# Antibody edits against a DUF3791 domain-containing protein

Target, a DUF3791 domain-containing protein: MSERQISIADMQCWIFRMAQTKWKMSPKECAELFKKYDILGFIDECYELLHVSSYACALEDVEEILKANGVNVCKS

Starting antibody Fv, with VH and VL each numbered sequentially: VH: EVQLQQSGPELVKPGASVKISCKTSGYNYTNRFMYWVKQSLGKSLEWIGGNLFYKDEATYKQFFKGKATLTVDKSSSTAYMELRSLTSEDSAVYYCARISKSRSRAFAFWGQGTSVTVSS VL: DIVMTQSQKFMSTSVGDRVSVTCKSSQNVDDVLAWYQQKPGQSPKALIYSASNRFSGVPDHFTGSGSGTDFTLTISNVQSADLAEYFCQQSYSFPYTFGGGTKLEIK

Modelled complex:
């Protein structure tokens, strides 16, 4: 793996962990949601735009994507 | 199968504007870029920029800022590129393109191209 | 901007030959490089991604190699259908950039 691919994978992992914590989801639930809406692919392709801001901002983008598809994960 | 269908050829006068459309058939991943590429007759390919469907956020190669405006319409799965203040240097074939879902970072899907001819 | 250079604009070869199309980047792009084939009157077609991986349906006589700044597309046992222009492209960072192209002619 290239250094850039490693950096992208690190961001993908961090966003997944932050999502689990914030949304209070089991790993399995969160993984199915990420798979259904291709969130890892989003982070990979949009890495150039996402990594120059906070990961909290990137997670907000993920939440916006889910909301646009009728999924609201921020409700407790 | 994802396919990209572009609007037809344009013959326009200098100073005018054109708006090229690119419609995605099949599943449209709204969290991915639609890219745009210019190819002047018999020359290389030039990346213009890209736009995202879910938030209508665009990025541009510096040269094309002010020349091109990228927009999207989620409901119709259609991306648009408007070229303003046309000159003969803008005469080219313009492509829309997308990276595949497989993390290839290569343009796996291309539109058929839209020829823009600016009469001198 | 990262400049992609294909030093040979034209190459002439014969059916059955081995030909190598080269591409150099002005800075390190890791392996984040693609090769495209464009036949006259057609849109580009992706052949290779990540420097060495073929897309599905691409004949195995196309081989990509290299990393960092030096890349090669090798066409072994050239066929008449390989008459095309070949472009490299980096997608390491914005703005993405293409090489100037190499036109392959078949004698």
């Amino acid at each position: 793996m290239s250094e850039r691919q490693i950096s992208i994978a690190d961001m993908q992992c961090w966003i997944f962990r932050m999502a689990q914590t914030k949304w209070k989801m089991s790993p399995k639930e969160c993984a199915e949601l990420f798979k259904k809406y291709d969130i890892l692919g989003f982070i990979d392709e949009c890495y150039e735009l996402l990594h120059v801001s906070s990961y909290a901002c990137a997670l907000e983008d993920v939440e916006e994507i889910l909301k646009a598809n009728g999924v609201n994960v921020c409700k407790s | 199968e994802v396919q990209l269908q572009q609007s037809g050829p344009e013959l326009v006068k200098p100073g005018a504007s054109v708006k090229i459309s690119c419609k995605t058939s099949g599943y449209n991943y709204t969290n991915r870029f639609m890219y745009w590429v210019k190819q002047s007759l018999g020359k290389s390919l030039e990346w213009i920029g890209g736009n995202l469907f879910y938030k209508d956020e665009a990025t541009y190669k510096q040269f094309f800022k002010g020349k091109a405006t990228l927009t999207v319409d989620k409901s119709s799965s259609t991306a648009y590129m408007e070229l303003r203040s046309l000159t003969s240097e803008d005469s080219a074939v313009y492509y829309c393109a997308r990276i595949s879902k497989s993390r290839s970072r290569a343009f796996a899907f291309w539109g058929q191209g839209t020829s823009v001819t600016v009469s001198s | 901007d990262i400049v992609m250079t294909q030093s040979q604009k034209f190459m002439s070869t014969s059916v059955g030959d081995r030909v190598s199309v080269t591409c150099k980047s002005s800075q390190n792009v890791d392996d984040v490089l693609a090769w495209y084939q464009q036949k006259p009157g057609q849109s580009p077609k992706a052949l290779i991604y990540s420097a060495s991986n073929r897309f599905s349906g691409v004949p195995d006589h196309f081989t990509g190699s290299g990393s960092g700044t030096d890349f090669t597309l090798t066409i072994s046992n050239v066929q008449s259908a390989d008459l095309a222009e070949y472009f490299c492209q980096q997608s390491y960072s914005f703005p993405y950039t293409f090489g100037g192209g190499t036109k392959l002619e078949i004698k």

Every structure and binding effect here is computed, not measured.

## Step 1: VH Y54I/R103I

In the starting design, the initial reference, VH Y54 in CDR-H2 lies against target F42, E64 and I65. VH R103 in CDR-H3 only grazes the target. How would you rate Y54I/R103I as a modification to binding?

Neutral, the prediction says, so the reference stays. VH I54 keeps target E64 and I65, while VH I103 makes no lasting contact. VH R32 and L52 take up contact with target F42, which may compensate for the missing ring.

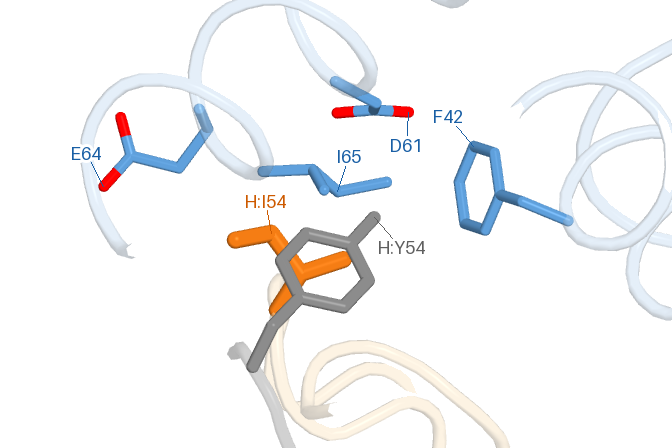
VH Y54I beside target F42, D61, E64 and I65, with the old side chain gray, the new one orange and target residues blue. The close-ups each come from a single predicted structure, whose polar contacts are dashed; only those that persist from model to model count as bonds in the text.

## Step 2: VH R32G/R105F

VH R32 in CDR-H1 forms salt bridges with target D38 and E45. VH R105 in CDR-H3 forms one with target D44 and hydrogen-bonds to its backbone. Does R32G/R105F favour or disfavour binding?

It is predicted to disfavour binding and is dropped. VH G32 hardly reaches the target, and VH F105 merely rests against target D44. Losing both positive charges on this acidic helix is the likely cost, though their shares cannot be separated.

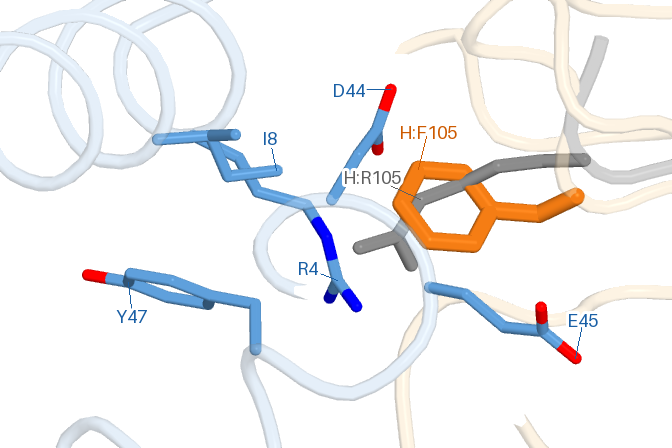
VH R105F beside target R4, I8, D44, E45 and Y47.

## Step 3: VH N31I

VH N31 in CDR-H1 hydrogen-bonds to the backbone of target Y37 and touches F42 and I65. Does the N31I variant bind more tightly or more loosely than the reference?

Neither; it is expected to bind about as well, and the reference stands. VH I31 lies against target Y37, D38, F42 and I65. Its nonpolar contact plausibly offsets the lost hydrogen bond.

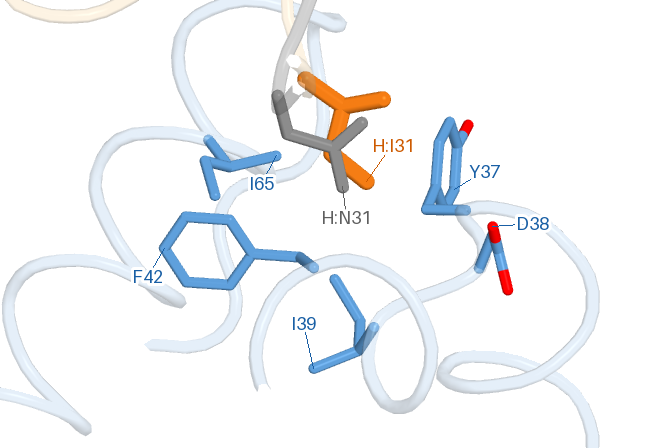
VH N31I beside target Y37, D38, F42 and I65.

## Step 4: VH F33Y/R103T

VH F33 in CDR-H1 covers target E45, C46 and L49, and its backbone hydrogen-bonds to E45. VH R103 sits at the fringe. Does F33Y/R103T retain, exceed or fall short of the reference's binding?

It retains it in the model and is not adopted. VH Y33 keeps target E45 and C46 but loses L49, and its hydroxyl finds no target partner. VH T103 makes no stable contact, again suggesting that this arginine contributes little here.

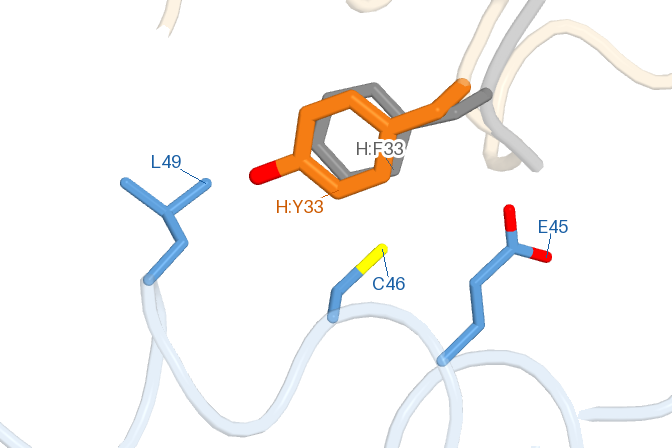
VH F33Y beside target E45, C46 and L49.

## Step 5: VH R32Y/VL Y92L

VH R32 bridges target D38 and E45. VL Y92 in CDR-L3 leans on target R4 and hydrogen-bonds to it through its own backbone. How does replacing both rate?

Most likely neutral, by prediction, leaving the reference unchanged. VH Y32 hydrogen-bonds to target D38, and VL L92 still touches target R4, without the bond. The salt bridges at VH 32 seem replaceable, perhaps because water weakens exposed ion pairs.

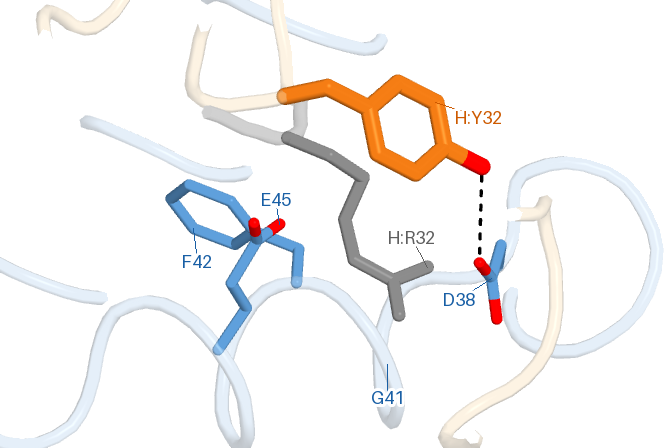
VH R32Y beside target D38, G41, F42 and E45.

## Step 6: VH Y54I/I99T

VH Y54 contacts target F42, E64 and I65, while VH I99 in CDR-H3 presses against target E45. Is Y54I/I99T favourable or unfavourable for binding?

The model finds it favourable, and this variant becomes the reference. VH T99 adds a hydrogen bond to target E45, VH I54 keeps target E64 and I65, and VH L52 gains target F42 and L49. A hydroxyl probably suits the carboxylate better than a hydrocarbon does. Y54I was part of a neutral pair in step 1, which points toward I99T, but neither edit is tested alone.

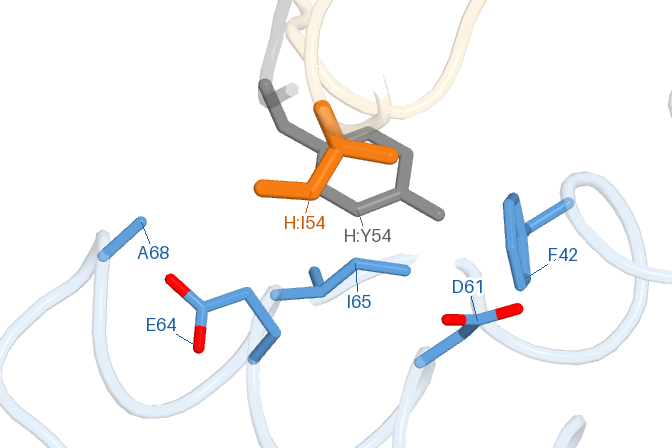
VH Y54I beside target F42, D61, E64, I65 and A68.

## Step 7: VH R32K/K55H

VH R32 pairs with target D38 and E45, and VH K55 in CDR-H2 forms a salt bridge with target D61. Would R32K/K55H bind more tightly or more loosely?

More loosely, as predicted, so it is discarded. VH K32 bridges only target E45, and the mostly uncharged VH H55 offers target D61 a hydrogen bond in place of an ion pair. Since VH 32 tolerated tyrosine, the lost charge at VH 55 is the stronger suspect, though unproven.

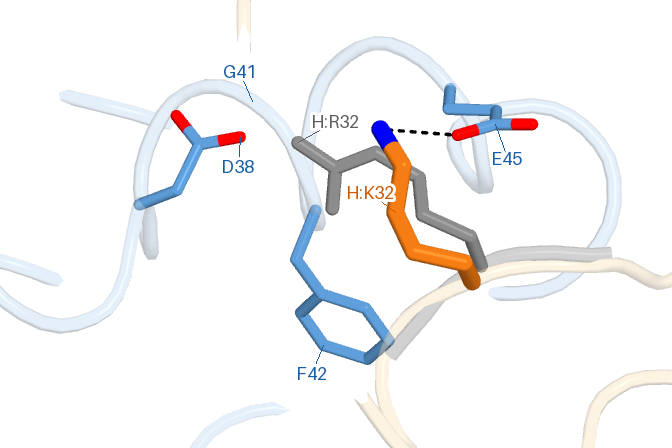
VH R32K beside target D38, G41, F42 and E45.

## Step 8: VH R105Y

VH R105 holds target D44 by both side chain and backbone, despite the like charge of target R4 nearby. Does R105Y match, exceed or fall short of the reference?

Its computed binding falls short, and the arginine stays. VH Y105 touches and hydrogen-bonds to target D44 but cannot form a salt bridge. Together with the phenylalanine of step 2, this suggests that the positive charge matters.

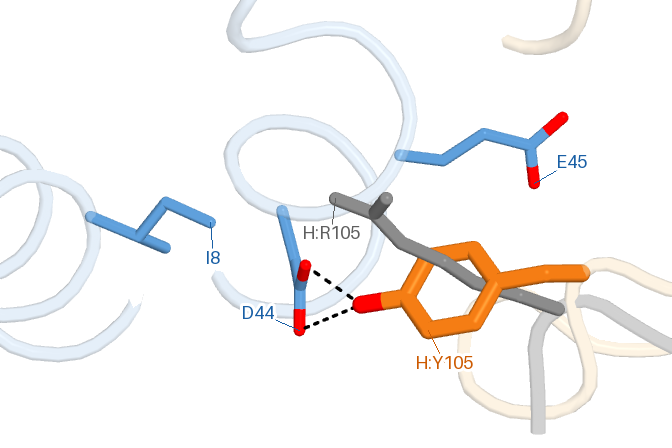
VH R105Y beside target I8, D44 and E45.

## Step 9: VL Y92F

VL Y92 lies along target R4 and makes a backbone hydrogen bond to it. How would you rate Y92F, which removes its hydroxyl?

Neutral is the prediction, and the reference is kept. VL F92 preserves both interactions, neither of which appears to need the hydroxyl.

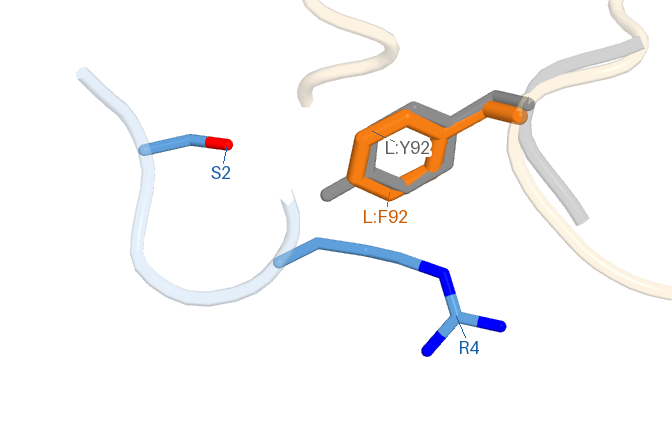
VL Y92F beside target S2 and R4.

## Step 10: VH T99Y

VH T99 sits against target E45 and hydrogen-bonds to it. Does T99Y help or hinder binding?

It hinders predicted binding, so threonine remains. VH Y99 still touches target E45 but makes no hydrogen bond, and new CDR-H1 contacts do not make up the difference. The long ring probably carries its hydroxyl past the spot that threonine reaches.

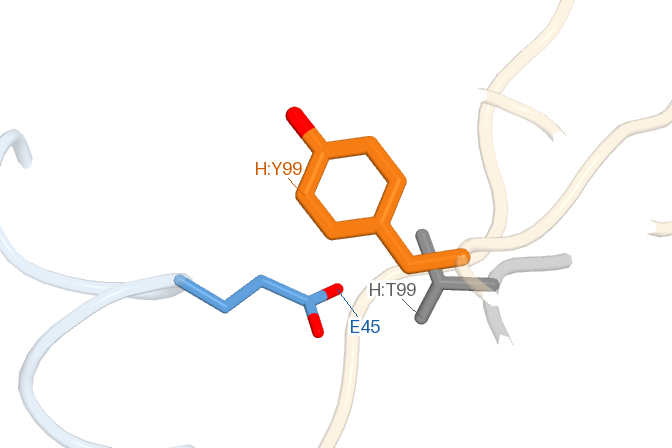
VH T99Y beside target E45.

## Step 11: VL D30K

In the reference, VL D30 in CDR-L1 hydrogen-bonds to target S2 and touches Q5. Is the D30K variant a tighter or looser binder?

Far looser, according to the model, and it is rejected. VL K30 gives up target S2 and hydrogen-bonds to Q5 instead. That small exchange does not explain so large a drop. One possibility is that a positive charge is unwelcome near the target's N-terminus and R4.

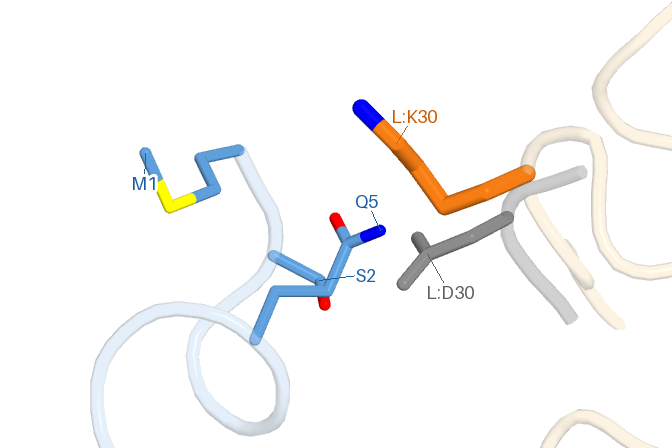
VL D30K beside target M1, S2 and Q5.

## Step 12: VL D30G/Y92S

VL D30 contacts target S2 and Q5, and VL Y92 contacts target R4. Does D30G/Y92S retain, exceed or fall short of the reference's binding?

It is predicted to retain it, and the reference holds. Both small residues only skim the target, while VL D31 gains a hydrogen bond to target Q5 and VH R105 is no longer close to target R4. These changes may offset the losses. The drop in step 11 thus seems due more to adding lysine than to removing aspartate.

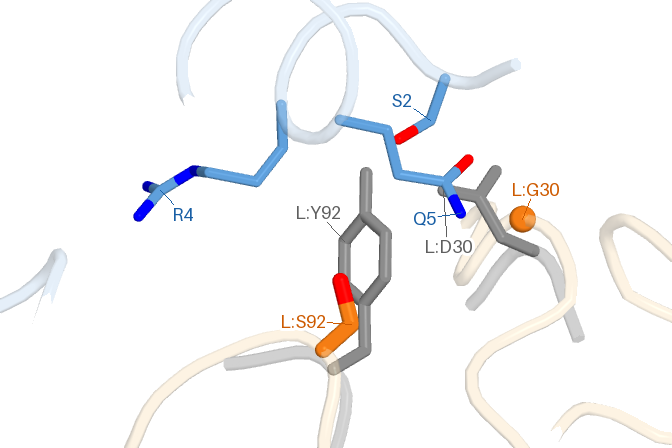
VL D30G/Y92S beside target S2, R4 and Q5.

## Step 13: VH F33M

VH F33 rests on target E45, C46 and L49. How does F33M rate as a modification?

Beneficial, the prediction says, making this the new reference. VH M33 touches the same residues, and VL F94 now reaches target L49. The contacts explain little, but flexible methionine may fit this largely nonpolar patch better than the rigid ring of phenylalanine or tyrosine.

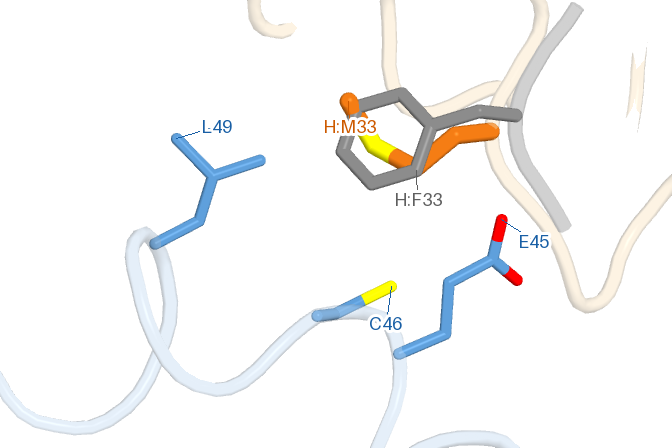
VH F33M beside target E45, C46 and L49.

## Step 14: VH R32L

VH R32 still forms salt bridges with target D38 and E45. Does R32L favour or disfavour binding?

It does neither in the model and is not carried forward. VH L32 settles against target F42 and I65. Hydrophobic contact apparently substitutes for the ion pairs, so this position can use either kind of neighbour.

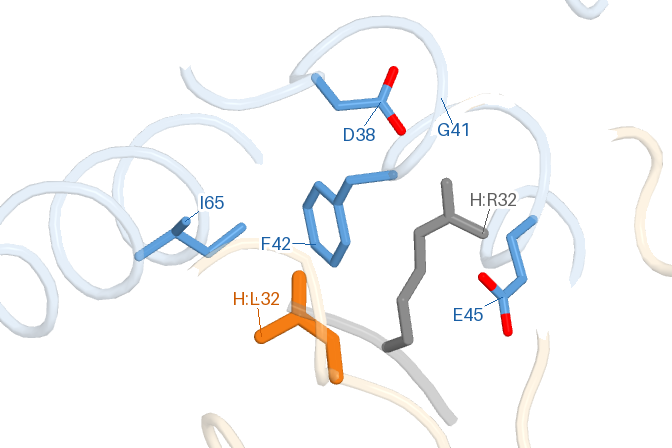
VH R32L beside target D38, G41, F42, E45 and I65.

## Step 15: VH K55R/K101F

VH K55 pairs with target D61, while VH K101 in CDR-H3 only brushes target D38. Does K55R/K101F bind more tightly or more loosely than the reference?

More tightly, by prediction, and it becomes the reference. VH R55 keeps the salt bridge and adds hydrogen bonds to target S53 and the backbone of L49. VH F101 has no persistent target contact. Arginine's branched guanidinium can serve several partners at once and is the likelier source of the gain, although the edits are not separated.

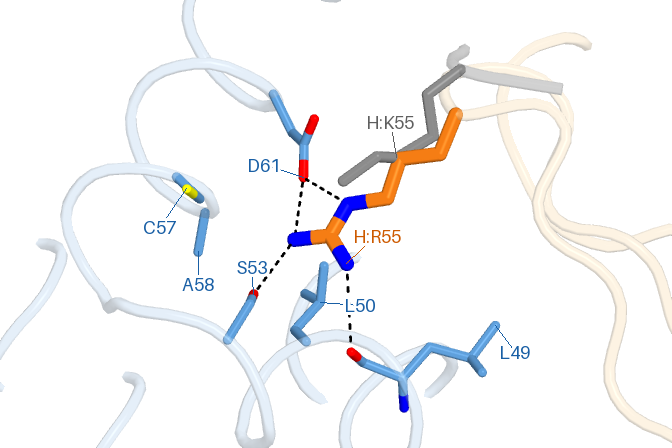
VH K55R beside target L49, L50, S53, C57, A58 and D61.

## The resulting design

The best design carries VH F33M/Y54I/K55R/I99T/K101F. It is predicted to bind far better than the start, with a confidently modelled interface.

Its sequence: VH: EVQLQQSGPELVKPGASVKISCKTSGYNYTNRMMYWVKQSLGKSLEWIGGNLFIRDEATYKQFFKGKATLTVDKSSSTAYMELRSLTSEDSAVYYCARTSFSRSRAFAFWGQGTSVTVSS VL: DIVMTQSQKFMSTSVGDRVSVTCKSSQNVDDVLAWYQQKPGQSPKALIYSASNRFSGVPDHFTGSGSGTDFTLTISNVQSADLAEYFCQQSYSFPYTFGGGTKLEIK

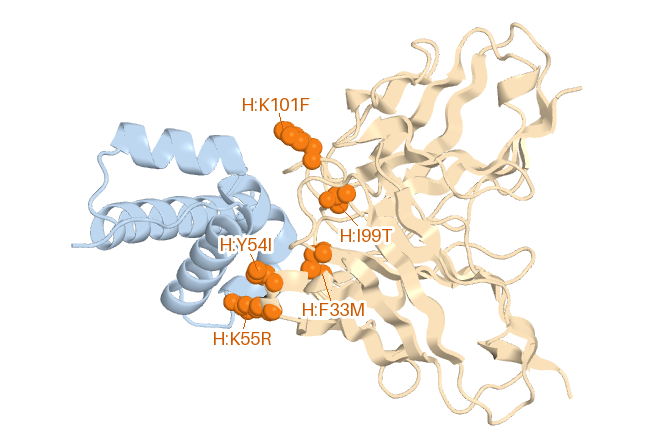
The whole final complex, with the target pale blue, the binder pale orange and side chains that differ from the start as orange spheres.

## What this target wants

The predictions favour specific partners for the target's acidic residues: arginine at VH 105 for D44, a short hydroxyl side chain at VH 99 for E45, and a positive charge at VH 55 for D61, probably best supplied by arginine. Between these, they favour methionine at VH 33 over target C46 and L49, flanked by VH L52 and VL F94. Isoleucine at VH 54 suffices for target F42 and I65.

VH 31, 32 and 103 and VL 92 accept varied side chains with little predicted effect. The models argue against aromatics at VH 105, tyrosine at VH 99 and, less certainly, histidine at VH 55. They argue most strongly against lysine at VL 30, even though the target is acidic overall.